# Reading a nanobody interface through its replacements

The starting design is a 117-residue nanobody modelled against ADP-ribosyl-(dinitrogen reductase) hydrolase from Gammaproteobacteria, possibly just one domain of it. Nothing here has been made or tested: structures and binding effects are all predictions.

Target: MLEITDKIREKLKNKHNVSENMVREAFANRQGCFLKDQREKHGTIPPTHWFVSETDNGIKLKVCFIHLDGVFYIKTAYRANLSEQRIYEKYGS

Starting nanobody: QVQLQESGGGLVQAGGSLRLSCAASGSSIIDWIPGWYRQAPGKQRELVAVIFRRSTLQADSVKGRFTISRDNAKNTVYLQMDSLRPEDTAVYYCNAVDFRTADAAYWGQGTQVTVSS

Predicted structure:
Amino acid sequence: MLEITDKIREKLKNKHNVSENMVREAFANRQGCFLKDQREKHGTIPPTHWFVSETDNGIKLKVCFIHLDGVFYIKTAYRANLSEQRIYEKYGS
Amino acid sequence: QVQLQESGGGLVQAGGSLRLSCAASGSSIIDWIPGWYRQAPGKQRELVAVIFRRSTLQADSVKGRFTISRDNAKNTVYLQMDSLRPEDTAVYYCNAVDFRTADAAYWGQGTQVTVSS
Repeated sequence: MLEITDKIREKLKNKHNVSENMVREAFANRQGCFLKDQREKHGTIPPTHWFVSETDNGIKLKVCFIHLDGVFYIKTAYRANLSEQRIYEKYGS
Repeated sequence: QVQLQESGGGLVQAGGSLRLSCAASGSSIIDWIPGWYRQAPGKQRELVAVIFRRSTLQADSVKGRFTISRDNAKNTVYLQMDSLRPEDTAVYYCNAVDFRTADAAYWGQGTQVTVSS
């Protein structure tokens, strides 16, 4: 189950030019694992995870989310830069 | 700015119930991830329960006994604690994490729960 709140949907559209469909495509097309965001401090739950995947049109998208009770809550999504793609290829594939 | 105030702690016999409240002020926490944590003497602070939108998570040690809920109109989060055991004795802390930024977290001062045999 994937959920995008109204505030996140507006952020994705206005700041990143990313639609909800692009996020759903990235999830559907994902071939790597979910990676934990190592920059977060300890003691808070749930942790943020991320992956890089392609939309149906070949856009490489980084998706950040929390997973809670079987629901994926999208925090952000944007076009992955080369560094992020290389990190994901190394650790997530 | 968010400030959190816990209430409802106290002394209770084993098998009893308590309801903890966490009132948030300053800003709405509807878009935040509130949770309850506890720390017993000599132990590390541990997660008790988290609620976000329609999802909840309880630690295995309290599953079936503790229920987290929220009242968005009152900007308040609750922990219903049933079938209490002496090992539930701890200071209980409310927290809230800003879902959007991941790094902003606020903590209450804690409320003592003591469960006697």

Numbering runs sequentially along each chain, not by an antibody scheme.

The binder's CDR2 lies against the target's strands, with Phe52, Arg53, Ser55 and Leu57 around target Ile66, Leu68 and Tyr73. Ile33 of CDR1 and Phe99 of CDR3 also reach this patch. The binder's Tyr37, Leu47 and Val97 meet a target loop at Thr44 and Ile45. Binder Asp31 pairs with target Lys7, and binder Arg54 with target Glu3.

Each trial is compared with the baseline, the best design so far.

## R54K and R100E

What do R54K and R100E together do to predicted affinity? They raise it, and the pair becomes the baseline.

In CDR3, Arg100 holds a positive charge near Lys7 on a target helix. Glu100 instead forms salt bridges with target Lys7 and Lys11 and rests against Ile8 and Lys11, while binder Asp31 loses its bridge to Lys7. In CDR2, Lys54 gives up arginine's bridge to target Glu3. Relief of repulsion is a plausible explanation, but this trial cannot separate the replacements.

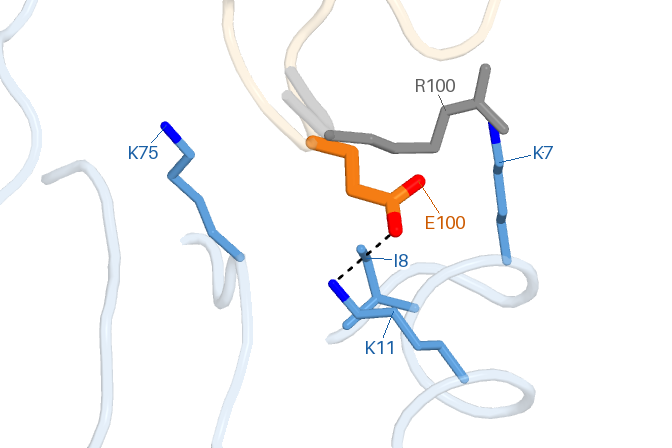
R100E near target Lys7, Ile8 and Lys11, with the old side chain gray, the new one orange and target residues blue. Only one of the repeated predictions is pictured each time, with dashes for its possible hydrogen bonds; the text goes by what most predictions agree on, which may be fewer bonds.

## E100P

Is E100P likely to strengthen binding? No, it is probably neutral, and the baseline stays.

Proline only grazes target Lys7, Ile8 and Lys11, and glutamate's salt bridges disappear. Those bridges seem to add little, perhaps because exposed charges are already well accommodated by water.

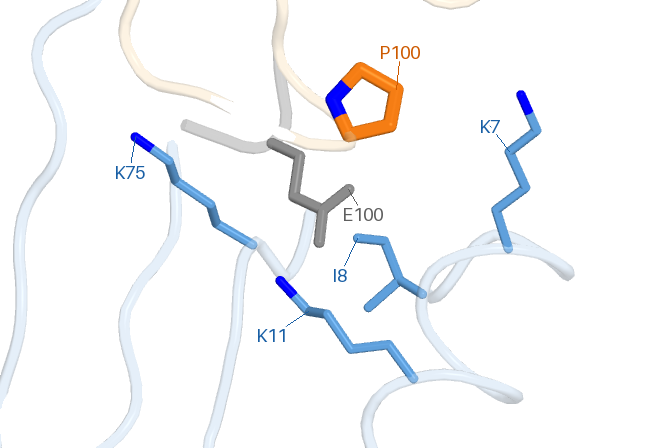
E100P near target Lys7, Ile8 and Lys11.

## I33K and F52H

What is the predicted effect of I33K with F52H? Strongly negative, so neither is kept.

In the baseline, binder Ile33 rests on target Thr44, while Phe52 lies against target Tyr73 and hydrogen-bonds to it through the backbone. The variant has no reliable placement. Charge and polarity may be costly on this largely nonpolar surface, though either replacement could be responsible.

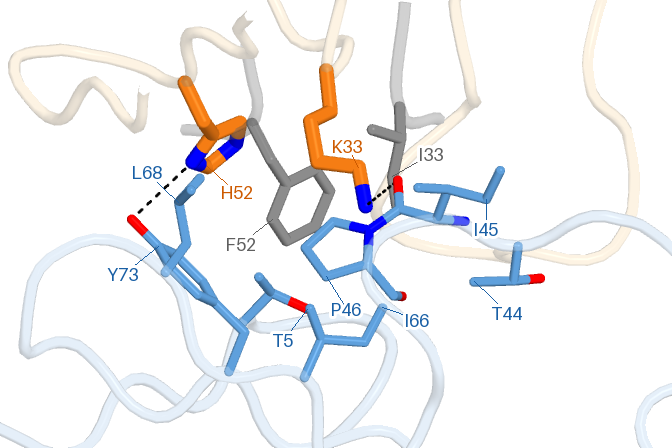
I33K and F52H with target Thr44, Ile66, Leu68 and Tyr73.

## F52Y and F99L

How do F52Y and F99L change predicted affinity? They reduce it, and both are dropped.

Binder Phe99 spans target Ile8, Ile66, Tyr73, Ile74 and Lys75; the smaller leucine retains only Ile66 and Lys75. Tyr52 meets target Ile66 and Tyr73 but lacks the backbone hydrogen bond. Binder Ile33 gains contact with Ile66, and Glu100 loses its bridge to target Lys11. Thinner packing at 99 is a reasonable suspect, although the effects are entangled.

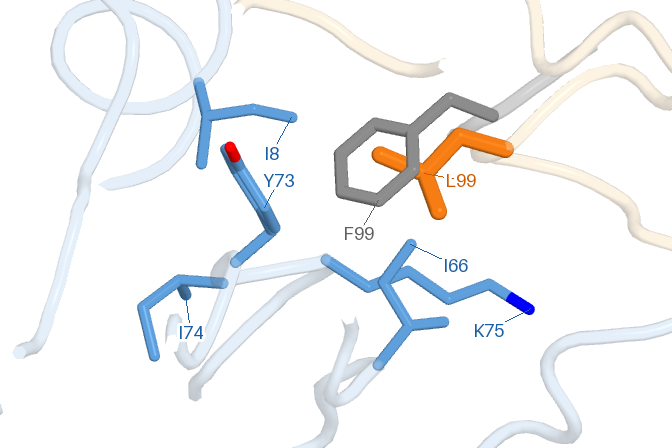
F99L among target Ile8, Ile66, Tyr73, Ile74 and Lys75.

## F52I and A102L

Are F52I and A102L likely to strengthen binding? No, they probably weaken it greatly, and the baseline stands.

Ile52 touches target Pro46, Leu68 and Tyr73 without phenylalanine's backbone hydrogen bond. In CDR3, Leu102 trades alanine's contact with target Gly43 for Ile66 and Lys75. The binder shifts: Ser55 loses its hydrogen bond to target Leu68, and Phe99 leaves target Ile8. New contacts apparently cannot make up for the disturbed fit, whichever replacement causes it.

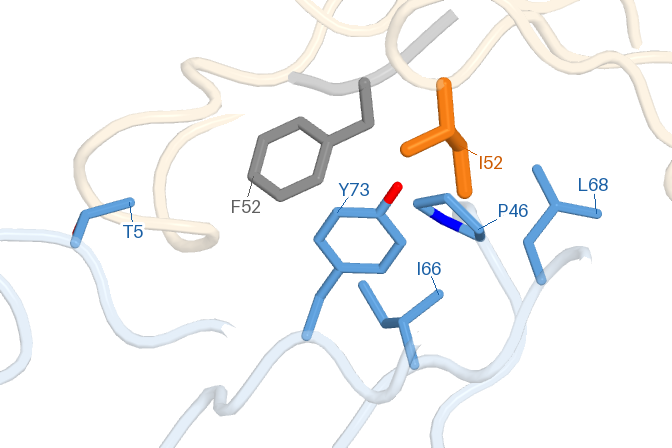
F52I near target Pro46, Leu68 and Tyr73.

## F99Q

What is the modelled effect of F99Q on binding? Sharply negative, so Phe99 stays.

Glutamine exchanges the ring's broad packing for a hydrogen bond to the backbone of target Ile74, and binder Glu100 loses its bridge to target Lys7. With only position 99 changed, this suggests that a polar bond is poor compensation for covering the hydrophobic patch.

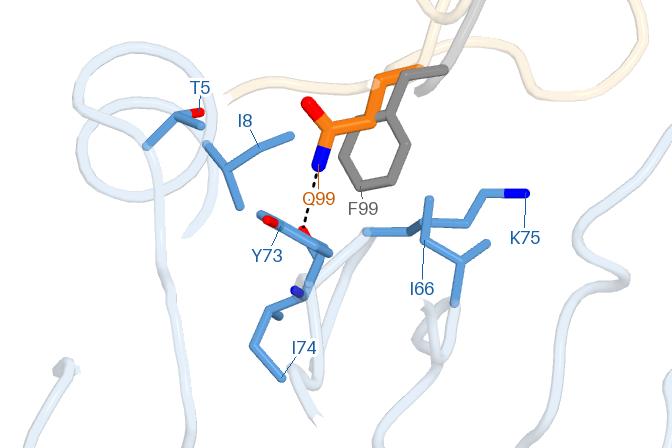
F99Q among target Ile8, Ile66, Tyr73, Ile74 and Lys75.

## T56R

What does T56R do to predicted affinity? It leaves it about the same, and is not adopted.

Thr56 in CDR2 only brushes target Leu68 and Asp69. Arginine could in principle pair with the aspartate, but it too makes only glancing contact. The position appears peripheral.

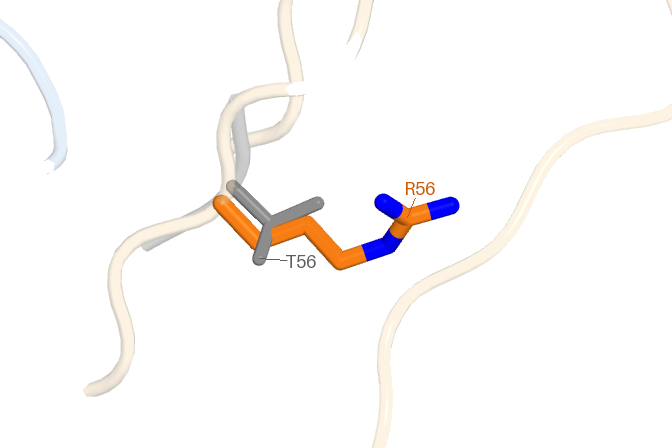
T56R, with no target residue close enough to be drawn.

## S55L

Is S55L expected to strengthen binding? No, it probably weakens it severely, so serine remains.

Binder Ser55 nestles against target Leu68 and Tyr73, hydrogen-bonding to the backbone of the former and to the latter. With leucine, no dependable binding arrangement emerges. Leucine has no hydroxyl and needs more room, so even among hydrophobic neighbours it probably fits poorly.

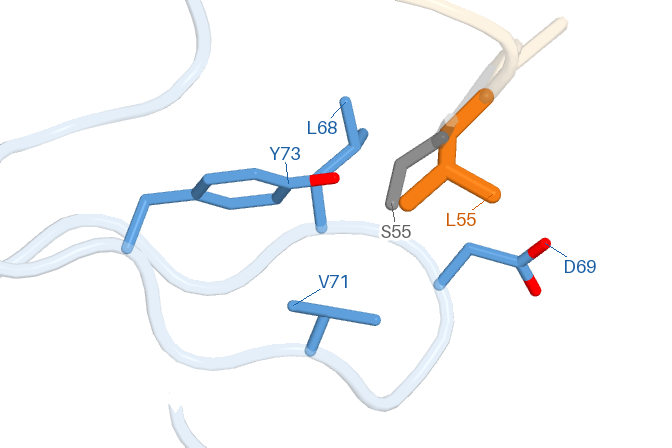
S55L near target Leu68, Asp69, Val71 and Tyr73.

## A102S and A104L

What is the predicted effect of A102S with A104L? Neutral, leaving the baseline unchanged.

Ser102 swaps alanine's contact with target Gly43 for hydrogen bonds to target Glu40 and Lys75. Neither residue at CDR3 position 104 touches the target consistently, and binder Ile33 picks up target Pro46. The new hydrogen bonds may merely replace bonds to water.

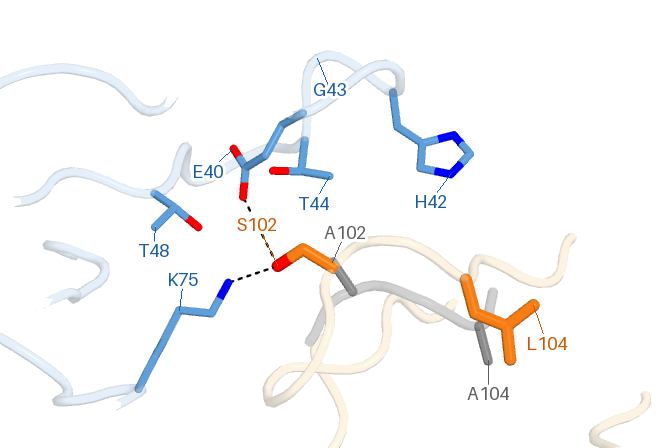
A102S and A104L with target Glu40, Gly43 and Lys75.

## E100Q

How does E100Q affect predicted affinity? It leaves it much as it is, so glutamate stays.

Uncharged glutamine loses the salt bridges and only skims target Lys7 and Ile8, while binder Asp31 regains its bridge to Lys7. Together with the proline result, this suggests that position 100 does not need a negative charge.

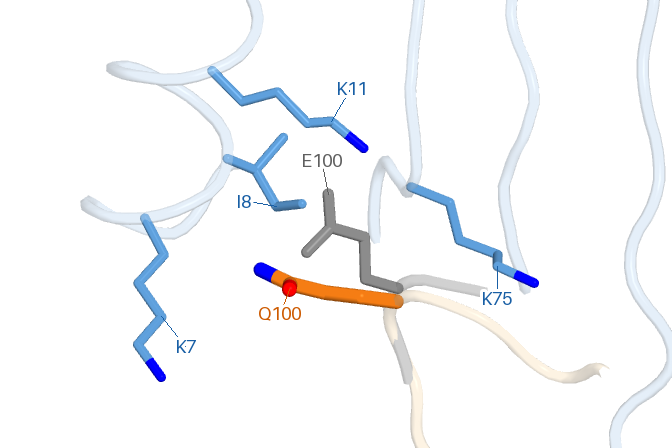
E100Q near target Lys7, Ile8 and Lys11.

## K54R

Is K54R likely to strengthen binding? No, it is probably neutral, and Lys54 is retained.

Restoring arginine turns a faint contact with target Glu3 back into a salt bridge, with no clear benefit. This variant differs from the start only by R100E, so that replacement likely accounts for the first trial's gain. Since proline and glutamine serve about as well at 100, removing arginine's charge near target Lys7 is probably what matters.

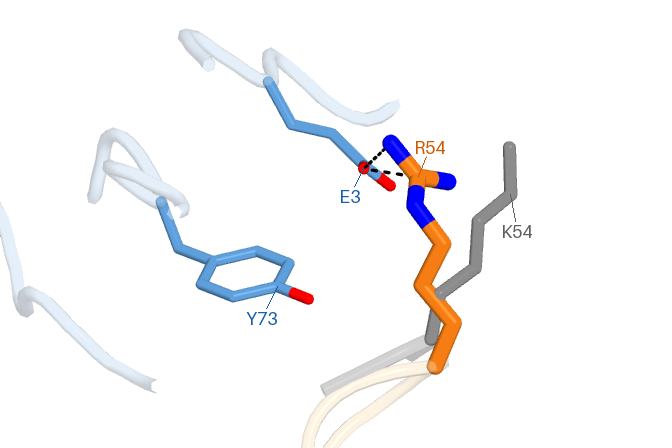
K54R near target Glu3 and Tyr73.

## P34V

What is the computed effect of P34V on binding? Positive, and it joins the baseline.

Neither proline nor valine at this CDR1 position touches the target steadily. Neighbouring Ile33 now rests on target Ile66, while binder Glu100 settles against target Lys7 and loses its bridge to Lys11. Direct contacts do not explain the gain. Lifting proline's backbone constraint may help CDR1 sit better.

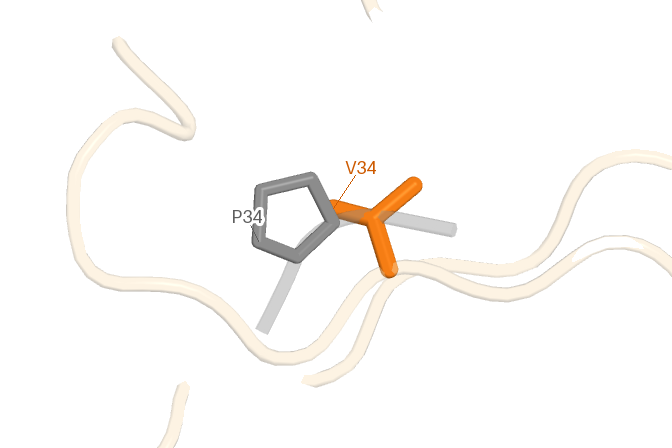
P34V, with no target residue close enough to be drawn.

## L57S

What does L57S do to predicted affinity? It reduces it, so leucine stays.

Binder Leu57 lies against target Leu68, which serine scarcely reaches. Framework Tyr37 also loses its hydrogen bond to the backbone of target Ile45. The leucine pairing probably both buries nonpolar surface and steadies the binder's position.

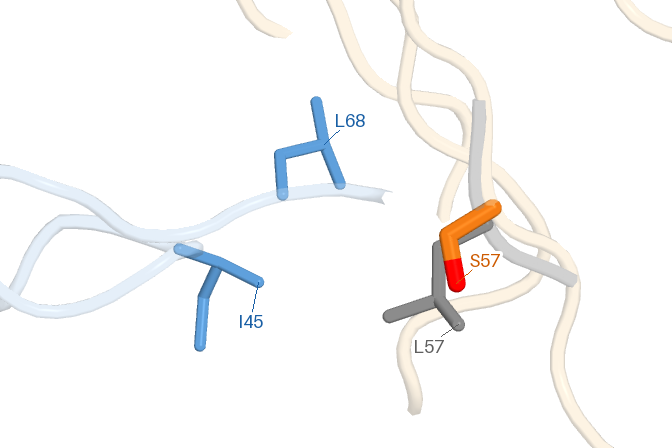
L57S near target Ile45 and Leu68.

## A102P

Is A102P likely to strengthen binding? No, it is probably neutral, and is not carried forward.

In this baseline, binder Ala102 only grazes target Lys75. With proline, its backbone hydrogen-bonds to target His42. As with serine, an added polar contact here brings no evident reward.

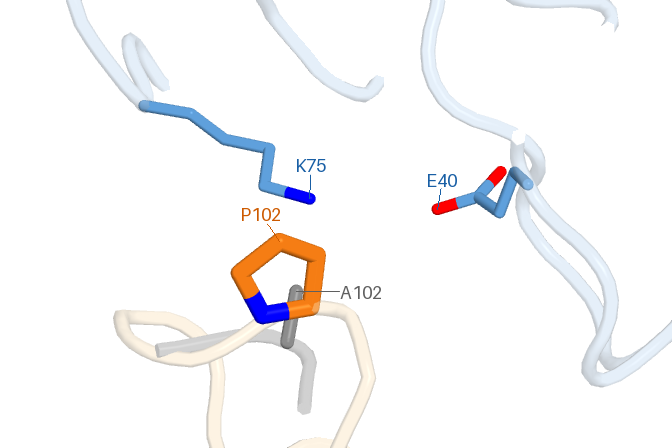
A102P near target Glu40 and Lys75.

## F99Q alongside Val34

What is the predicted effect of F99Q on the baseline containing Val34? Negative, so phenylalanine is kept.

Gln99 rests against target Lys75 and forms a backbone hydrogen bond with it, but gives up the ring's packing on Ile8, Ile66, Tyr73 and Ile74. Binder Val50 gains contact with target Leu68. The penalty is milder than before, yet both backgrounds point to a need for broad hydrophobic coverage.

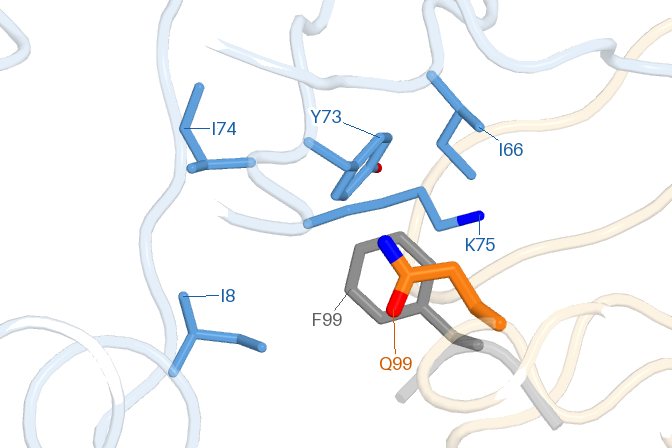
F99Q in the Val34 background, among target Ile8, Ile66, Tyr73 and Lys75.

## I33L

How does I33L change predicted affinity? It lowers it, and isoleucine remains.

Leucine keeps the contact with target Ile66 and adds Pro46. However, binder Phe52 loses Ile66, and framework Trp107 loses target Thr44. The two side chains are the same size but branch differently, so leucine may unsettle its neighbours' packing.

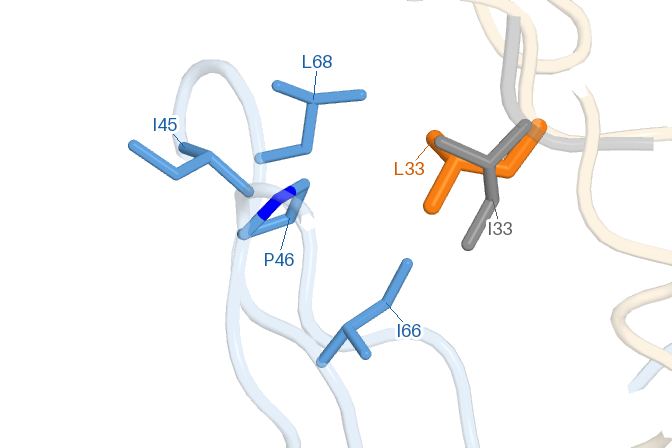
I33L near target Pro46, Ile66 and Leu68.

## F52L

Is F52L expected to strengthen binding? No, it probably weakens it, and the baseline holds.

Like phenylalanine, Leu52 meets target Ile66 and Tyr73, and it adds a backbone hydrogen bond to Tyr73. Elsewhere, binder Tyr37 and Trp107 lose target Thr44, and Phe99 loses target Ile8, which binder Glu100 now touches. The flat ring may set the spacing for the wider interface.

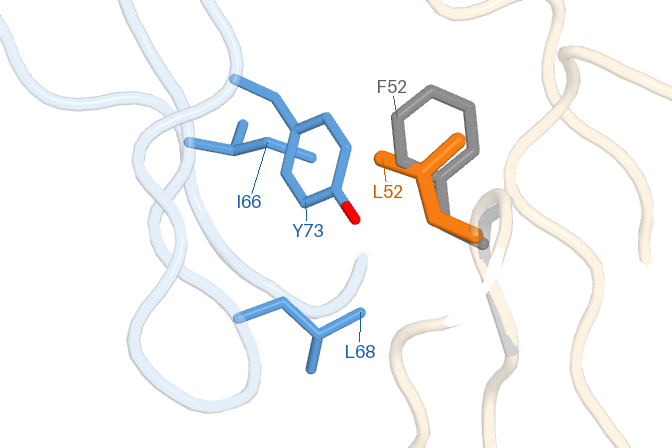
F52L near target Ile66, Leu68 and Tyr73.

## F52D

What is the modelled effect of F52D on binding? Strongly negative, so it is discarded.

The ring that covers target Ile66 and Tyr73 gives way to a short, charged side chain, and the binder can no longer be placed with confidence. Removing that packing while pressing a carboxylate against nonpolar surface is probably too costly.

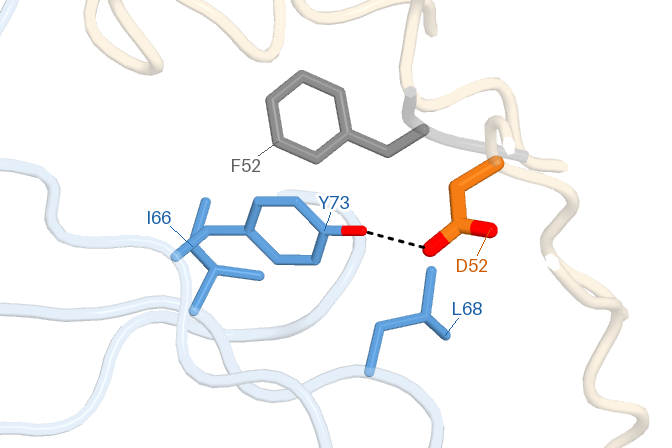
F52D near target Ile66, Leu68 and Tyr73.

## The resulting design

The best design carries P34V, R54K and R100E. It is predicted to bind far better than the start, with moderate confidence in the modelled interface.

Final nanobody: QVQLQESGGGLVQAGGSLRLSCAASGSSIIDWIVGWYRQAPGKQRELVAVIFRKSTLQADSVKGRFTISRDNAKNTVYLQMDSLRPEDTAVYYCNAVDFETADAAYWGQGTQVTVSS

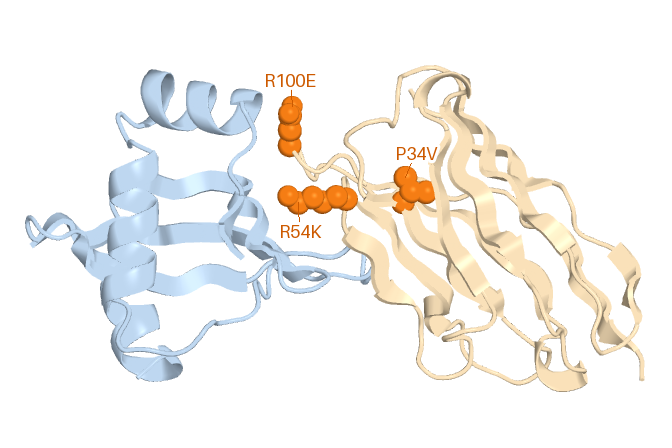
The whole final complex, with the target pale blue, the binder pale orange and side chains that differ from the start as orange spheres.

## What this target wants from a binder

The predictions favor close hydrophobic cover of target Ile66, Leu68 and Tyr73, extending toward Ile8 and Ile74. On the binder, that means phenylalanine at 52 and 99, isoleucine at 33 and leucine at 57, with a small, hydrogen-bonding serine at 55. Valine is preferred to proline at 34, apparently for indirect reasons. Framework contacts with target Thr44 and Ile45 look worth preserving, since several weaker variants lose them.

At binder position 100, the predictions favor avoiding positive charge near target Lys7; glutamate, glutamine and proline do about equally well. Position 54 accepts lysine or arginine, while 56, 102 and 104 tolerate some changes without gain. The replacements to avoid are polar or smaller residues in place of the phenylalanines, bulk at 55, and loss of the close nonpolar fit at 33 and 57.